# Minibinder design against a CBS domain-containing protein

The target was a CBS domain-containing protein from the Terrabacteria group.

Target sequence: MTNILFFLLPKVQVEYLFGDFSLRQAMEKMEYHRYSVVPVVSRDGKYLYSLSEGDILYALKNNKYSFDELNKIPLSSIARKRNFESVSINASMDDLANLIVNQNFVPVVDDKGIFIGIVTRKSVINYLLEK

Starting binder: LPTYEEALDEIVRKYDELEAEGLADQADPDSEDGIRAPSSPDEPGYPQAVLFREIEKAIEAEEERRRRQ

Backbone model:
Amino acid sequence: MTNILFFLLPKVQVEYLFGDFSLRQAMEKMEYHRYSVVPVVSRDGKYLYSLSEGDILYALKNNKYSFDELNKIPLSSIARKRNFESVSINASMDDLANLIVNQNFVPVVDDKGIFIGIVTRKSVINYLLEK
Amino acid sequence: LPTYEEALDEIVRKYDELEAEGLADQADPDSEDGIRAPSSPDEPGYPQAVLFREIEKAIEAEEERRRRQ
């Protein structure tokens, strides 16, 4: 049995945003750090969703926010095109195979939904290719 | 110089082309975290990282214009 915890990139090594960010705060952080897709967590540590550059671009285009509004738009209010599904800490690496088809990483949570880290697509692929 | 709205329209058009090719929102294949955007022009997802930086530049330019008025 190959537990995902052996492959876990723990939360302390993972970049994430907080769910109470404004849209402008999220944009600045994503540009500065060059995030393509990034986990978003609550202040009490629960995994909320993942946010992509595309989600931000469509939010800007579709909602026609005035330039002055961007600091006031809650990140939680923007639509997301994809959902990065999370898994339990009890999942196996084999359980992740279908998720990585559409996800760059798989968020990992405990039994209370607390974000404990991620398993990357690269890690899952490398595991599956081992002899 | 394009307005913010003109820049955004062009950036979304380019993003749609990347999404249609399956190249949108890709991570740098060399990153350890699967979160970082591609950093090399040779990567198929690199054009998106450029587009996202362009929207930030358009916002900064508009902020500067408003400060001067």

Every structure, and every gain, loss or lack of change in binding, was computed rather than measured.

## The binder's second helix and its surroundings

The first mutant, Glu56→Phe in the binder's second helix, was predicted to improve binding. Glutamate had formed a salt bridge with target Arg24 but also lay against the like-charged Glu31. Phenylalanine rested on target Met27, Glu28 and Glu31, suggesting that their nonpolar portions suited a ring better than an acid, although the pose also shifted. This mutant became the reference, the best design so far and the basis for further substitutions.

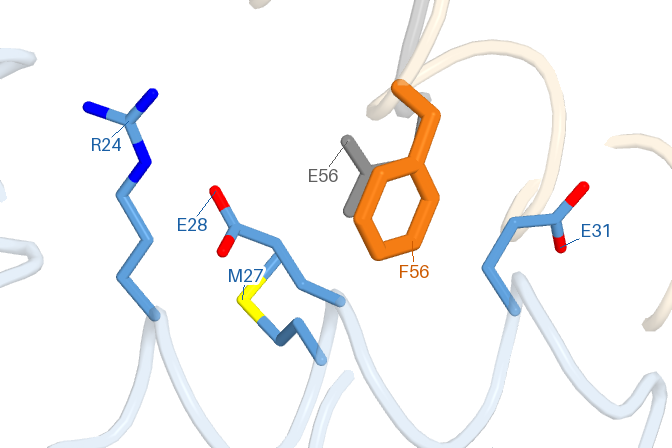
Glu56→Phe beside target Arg24, Met27, Glu28 and Glu31, with the old side chain gray, the new one orange and target residues blue. Each close-up shows one of several predicted models, with close polar atoms joined by dashes; only those that persist from model to model count as bonds in the text.

Arg53→Met left predicted binding about the same. Both side chains only grazed target Glu31, so the charge apparently contributed little in this pose. The reference was kept.

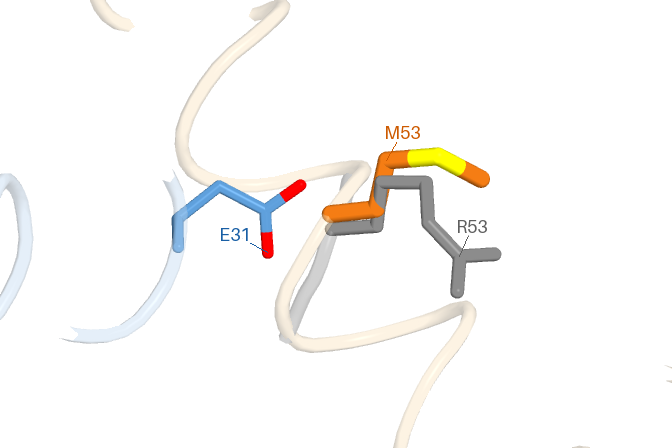
Arg53→Met near target Glu31.

Combining Asp30→Pro, Asp33→Leu, Ile55→Arg and Glu63→Gln made predicted binding far weaker. In the binder's loop, Pro30 lost aspartate's hydrogen bond to target Asn104 and salt bridge to Arg121, while position 33 remained peripheral. In the second helix, Arg55 brought a charge against the hydrophobic target residues Met27 and Leu60, and Gln63 gave up a salt bridge to target Arg24. Any of these could have contributed.

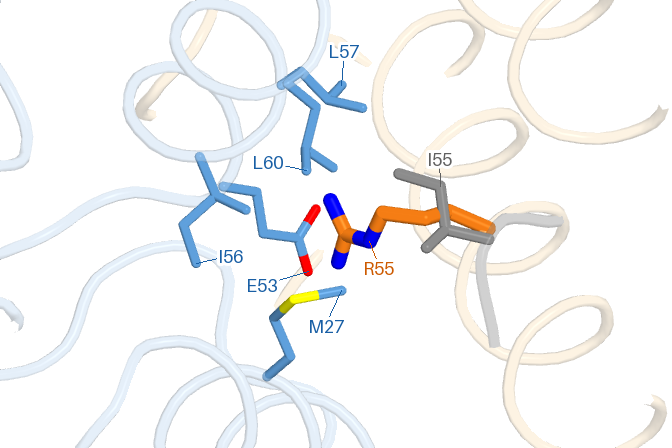
Ile55→Arg with target Met27, Glu53, Ile56, Leu57 and Leu60.

The Gln48→Leu mutant underperformed in silico. Glutamine had leaned on target Leu57, whereas leucine only brushed Glu53 and Leu57, and the pose moved. Greater hydrophobicity evidently did not ensure a closer fit.

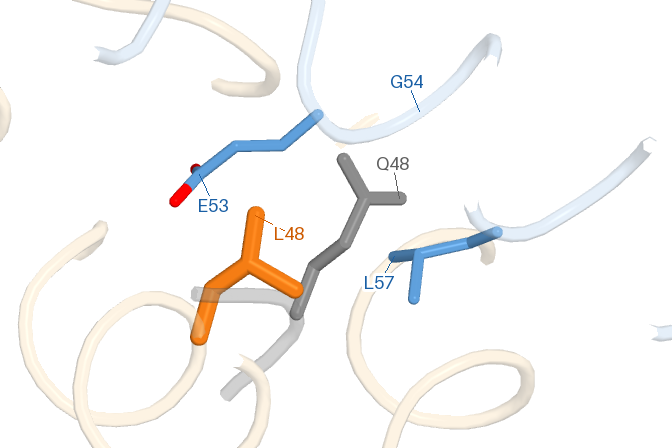
Gln48→Leu near target Glu53, Gly54 and Leu57.

Together, Glu32→Ser, Phe52→Ala, Arg53→Lys and Arg66→Leu were expected to hurt binding. Binder Phe52 had filled a patch formed by target Met27, Met30, Glu53, Ile56 and Leu57, which alanine hardly reached. Leu66 lost a salt bridge to target Asp68, positions 32 and 53 had little contact before or after, and the pose shifted. Removing the ring was a plausible cause, though it was not tested alone.

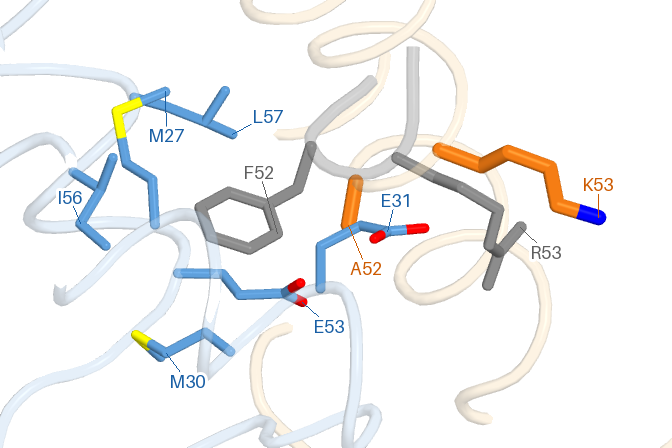
Phe52→Ala and Arg53→Lys with target Met27, Met30, Glu31, Glu53, Ile56 and Leu57.

## The binder's loop and flanking helices

With Gly34→Lys, predicted binding was much weaker. Glycine had sat lightly against target Val37, Asn104 and Phe105. In an altered pose, lysine met target Thr120 and Lys122, bringing positive charges together. Repulsion, added bulk or the loss of glycine's backbone freedom could explain the result.

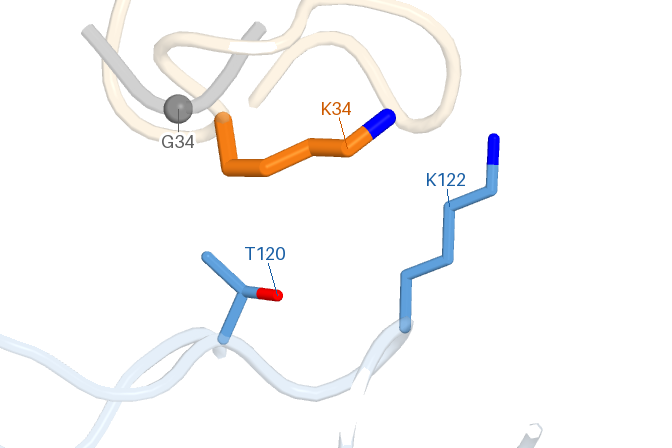
Gly34→Lys near target Thr120 and Lys122, with the old binder laid onto the new pose.

A mutant carrying Tyr4→Lys, Gln48→Arg, Phe52→Leu and Phe56→Glu was expected to be a far weaker binder. Its placement on the target was too uncertain for new contacts to be read. It lacked the rings at 52 and 56, as well as binder Tyr4, which had lain against target Ser66, Phe67 and Leu70. Only the return to Glu56 had separate evidence against it, from the first mutant.

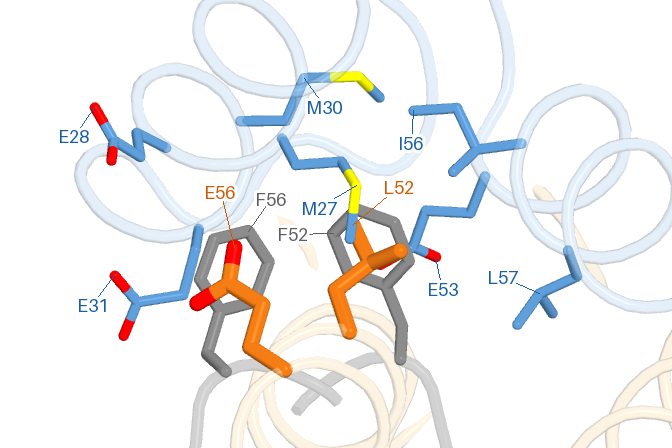
Phe52→Leu and Phe56→Glu with target Met27, Glu28, Met30, Glu31, Glu53, Ile56 and Leu57.

Glu5→Asp, Glu32→Pro, Arg36→Pro and Leu51→Ser were jointly predicted to impair binding severely. Asp5 lost glutamate's contacts with target Ser66 and Phe67, and Ser51 exchanged contact with target Leu57 for a hydrogen bond to Glu31. Neither proline held a steady contact. As the pose changed, binder Ile35 lost its backbone hydrogen bond with target Ser36 and its contacts with Tyr35 and Phe105. Proline restricts the backbone, so the loop may have been distorted.

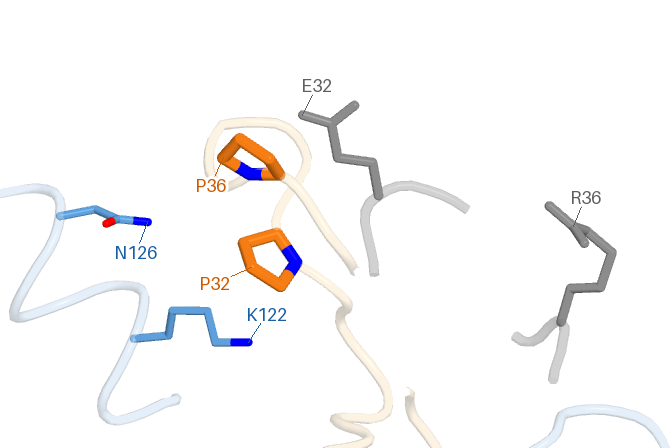
Glu32→Pro and Arg36→Pro with target Lys122 and Asn126, the old binder laid onto the new pose.

Arg36→Lys outperformed the reference in silico. Arginine had only skimmed target Arg34 and Ser36, whereas lysine hydrogen-bonded to the backbone of target His33 and lay along Tyr35. The charge was unchanged, so the slimmer side chain probably fitted better. This mutant became the reference.

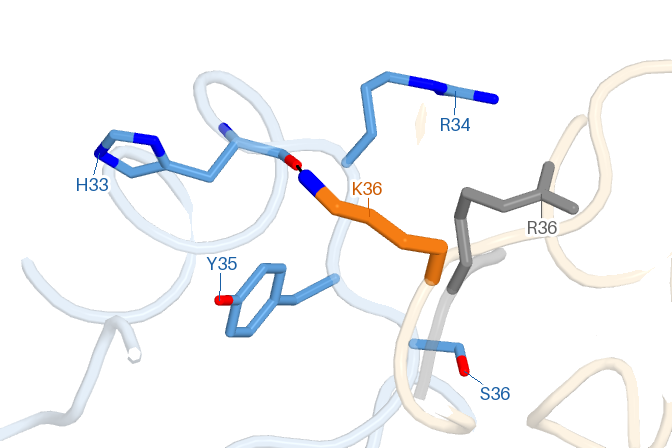
Arg36→Lys beside target His33, Arg34, Tyr35 and Ser36.

Predicted binding was stronger with Ile11→Thr, Leu51→Gly, Arg53→Met and Arg66→Val together. Thr11, in the first helix, sat more closely against target Leu57, while Gly51 gave up contact with it. Met53 still touched target Glu31 but no longer put a positive charge near Arg34. Val66 lost contact with target Phe67 and Asp68. These mixed changes did not clearly explain the gain, and Arg53→Met alone had been neutral earlier. All four were carried into the new reference.

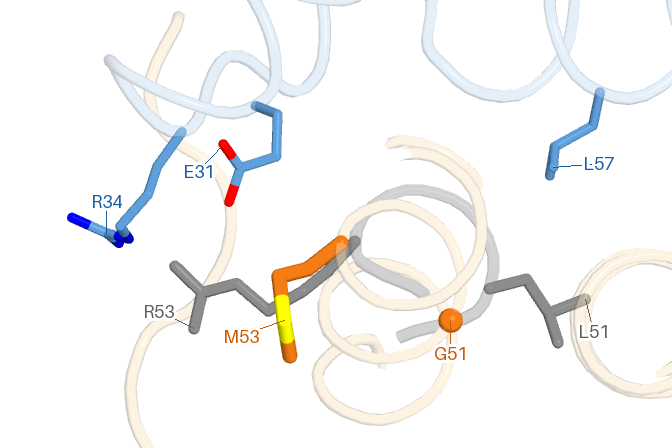
Arg53→Met and Leu51→Gly with target Glu31, Arg34 and Leu57.

## Polar contacts in the loop and second helix

Lengthening a loop side chain with Asp25→Glu was expected to hurt binding. Both residues hydrogen-bonded to target Ser52 and the Gly54 backbone, and through their own backbone to Ser36 and Asn104. Glutamate added a salt bridge to target Arg82 and lay near Asp55 instead of Glu53, but neighbouring binder Gln26 lost its backbone bond to target Ser36. The shorter acid may have fitted this network better.

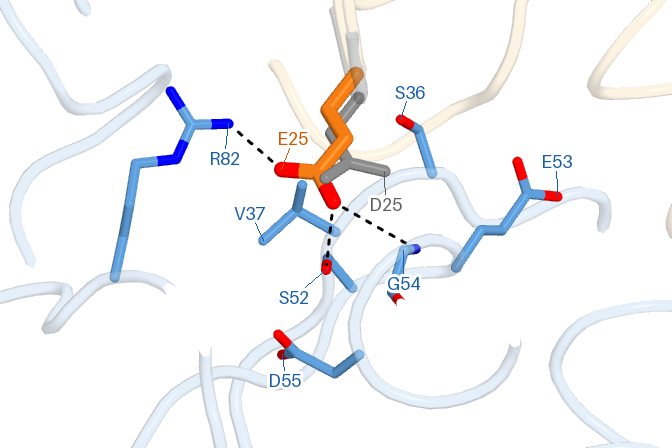
Asp25→Glu among target Ser36, Val37, Ser52, Glu53, Gly54, Asp55 and Arg82.

Phe56→Tyr made no appreciable difference in silico, and the reference was retained. Either ring covered target Arg24, Met27, Glu28 and Glu31. Tyrosine's added hydrogen bond to Arg24 brought no evident benefit, suggesting that the ring was what mattered.

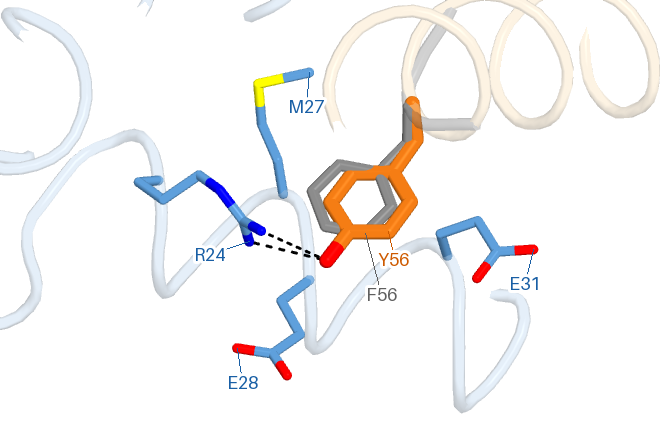
Phe56→Tyr against target Arg24, Met27, Glu28 and Glu31.

Gln26→Met was predicted to be neutral and was not adopted. Methionine lost the hydrogen bond to target Arg121 but preserved the backbone bond to Ser36.

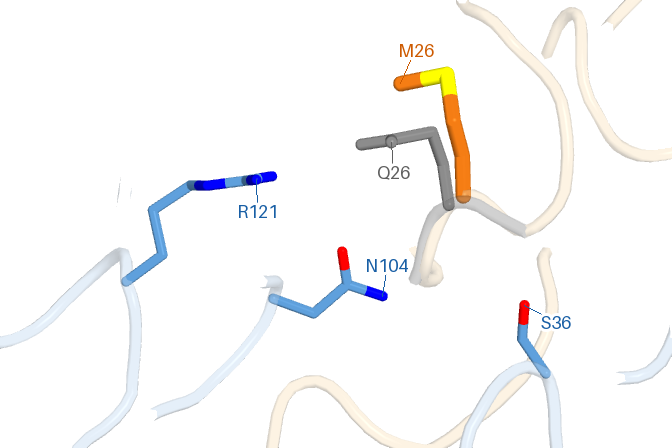
Gln26→Met near target Ser36, Asn104 and Arg121.

Predicted binding also held level with Gln26→Lys, leaving the reference unchanged. The backbone bond to target Ser36 persisted, while a like charge replaced the hydrogen bond to Arg121. Position 26 therefore seemed to contribute mainly through its backbone.

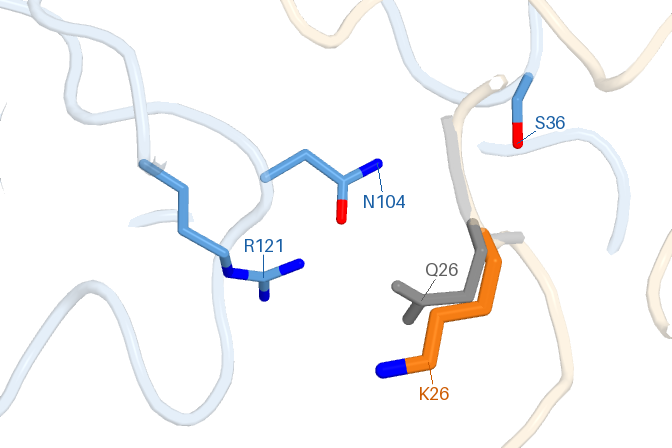
Gln26→Lys near target Ser36, Asn104 and Arg121.

## The binder's first helix and other sites

Asp16→Ser was expected neither to help nor to hurt, so the reference stood. Serine hydrogen-bonded to target Tyr58 as aspartate had, implying that the negative charge was dispensable.

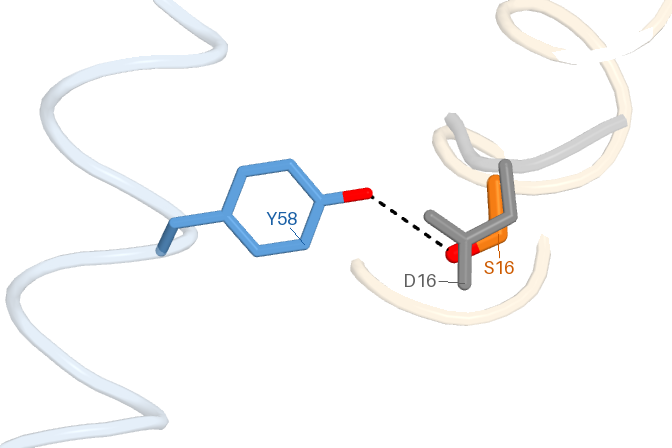
Asp16→Ser beside target Tyr58.

The combination of Leu8→Phe, Asp16→Leu, Gln26→Glu and Ile59→Val underperformed in silico. Phe8 reached beyond target Leu60 to Lys61 and Lys64, and Glu26 formed a salt bridge with target Arg121. However, Leu16 could not hydrogen-bond to target Tyr58, and Val59 kept contact with target Phe67 and Leu70 but no longer reached Met27. The losses may have outweighed the gains, though no single substitution could be blamed.

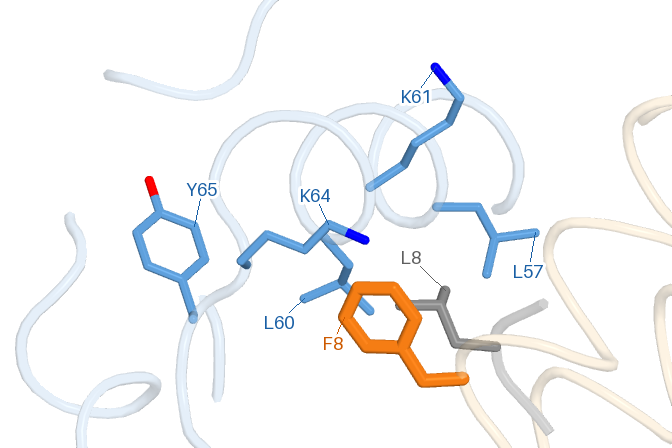
Leu8→Phe with target Leu57, Leu60, Lys61, Lys64 and Tyr65.

## What the target wants from a binder

The best design carried Ile11→Thr, Arg36→Lys, Leu51→Gly, Arg53→Met, Glu56→Phe and Arg66→Val. Its predicted binding was far stronger than that of the starting design, and its interface was modelled with confidence.

Final binder: LPTYEEALDETVRKYDELEAEGLADQADPDSEDGIKAPSSPDEPGYPQAVGFMEIFKAIEAEEERVRRQ

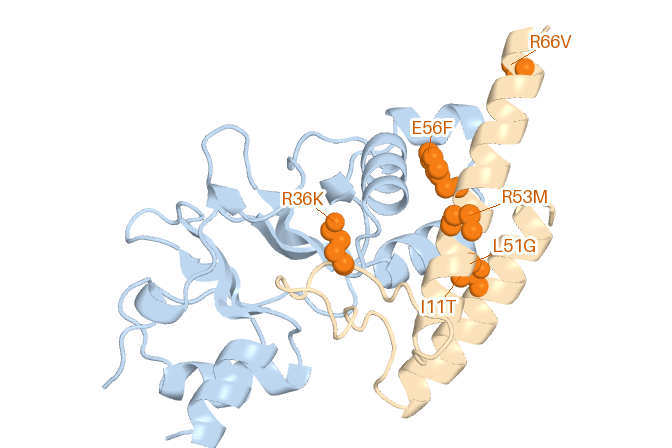
The final complex, with the target pale blue, the binder pale orange and side chains that differ from the start as orange spheres.

On the binder's second helix, the predictions favored an aromatic ring at 56, either phenylalanine or tyrosine, over target Met27 and its charged neighbours. They also favored keeping Gln48, which hydrogen-bonded to target Glu53 in the final model. Phe52 and Ile59 covered the hydrophobic surface around target Met27, though both were changed only in combinations. On the first helix, Leu8, Thr11, Val12 and Tyr15 lined target Leu57 through Lys61, and either aspartate or serine at 16 served to bond with target Tyr58.

In the loop, the predictions favored a short acid at 25, glycine at 34 and lysine at 36, with the hydrophobic Ile35 anchored against target Tyr35, Val38, Pro39 and Phe105. Positions 26 and 53 tolerated varied side chains. The predictions argued against an acid at 56, leucine at 48, glutamate at 25 and lysine at 34, and less directly against loop prolines or a smaller side chain at 52. An added salt bridge or hydrogen bond did not by itself ensure stronger predicted binding.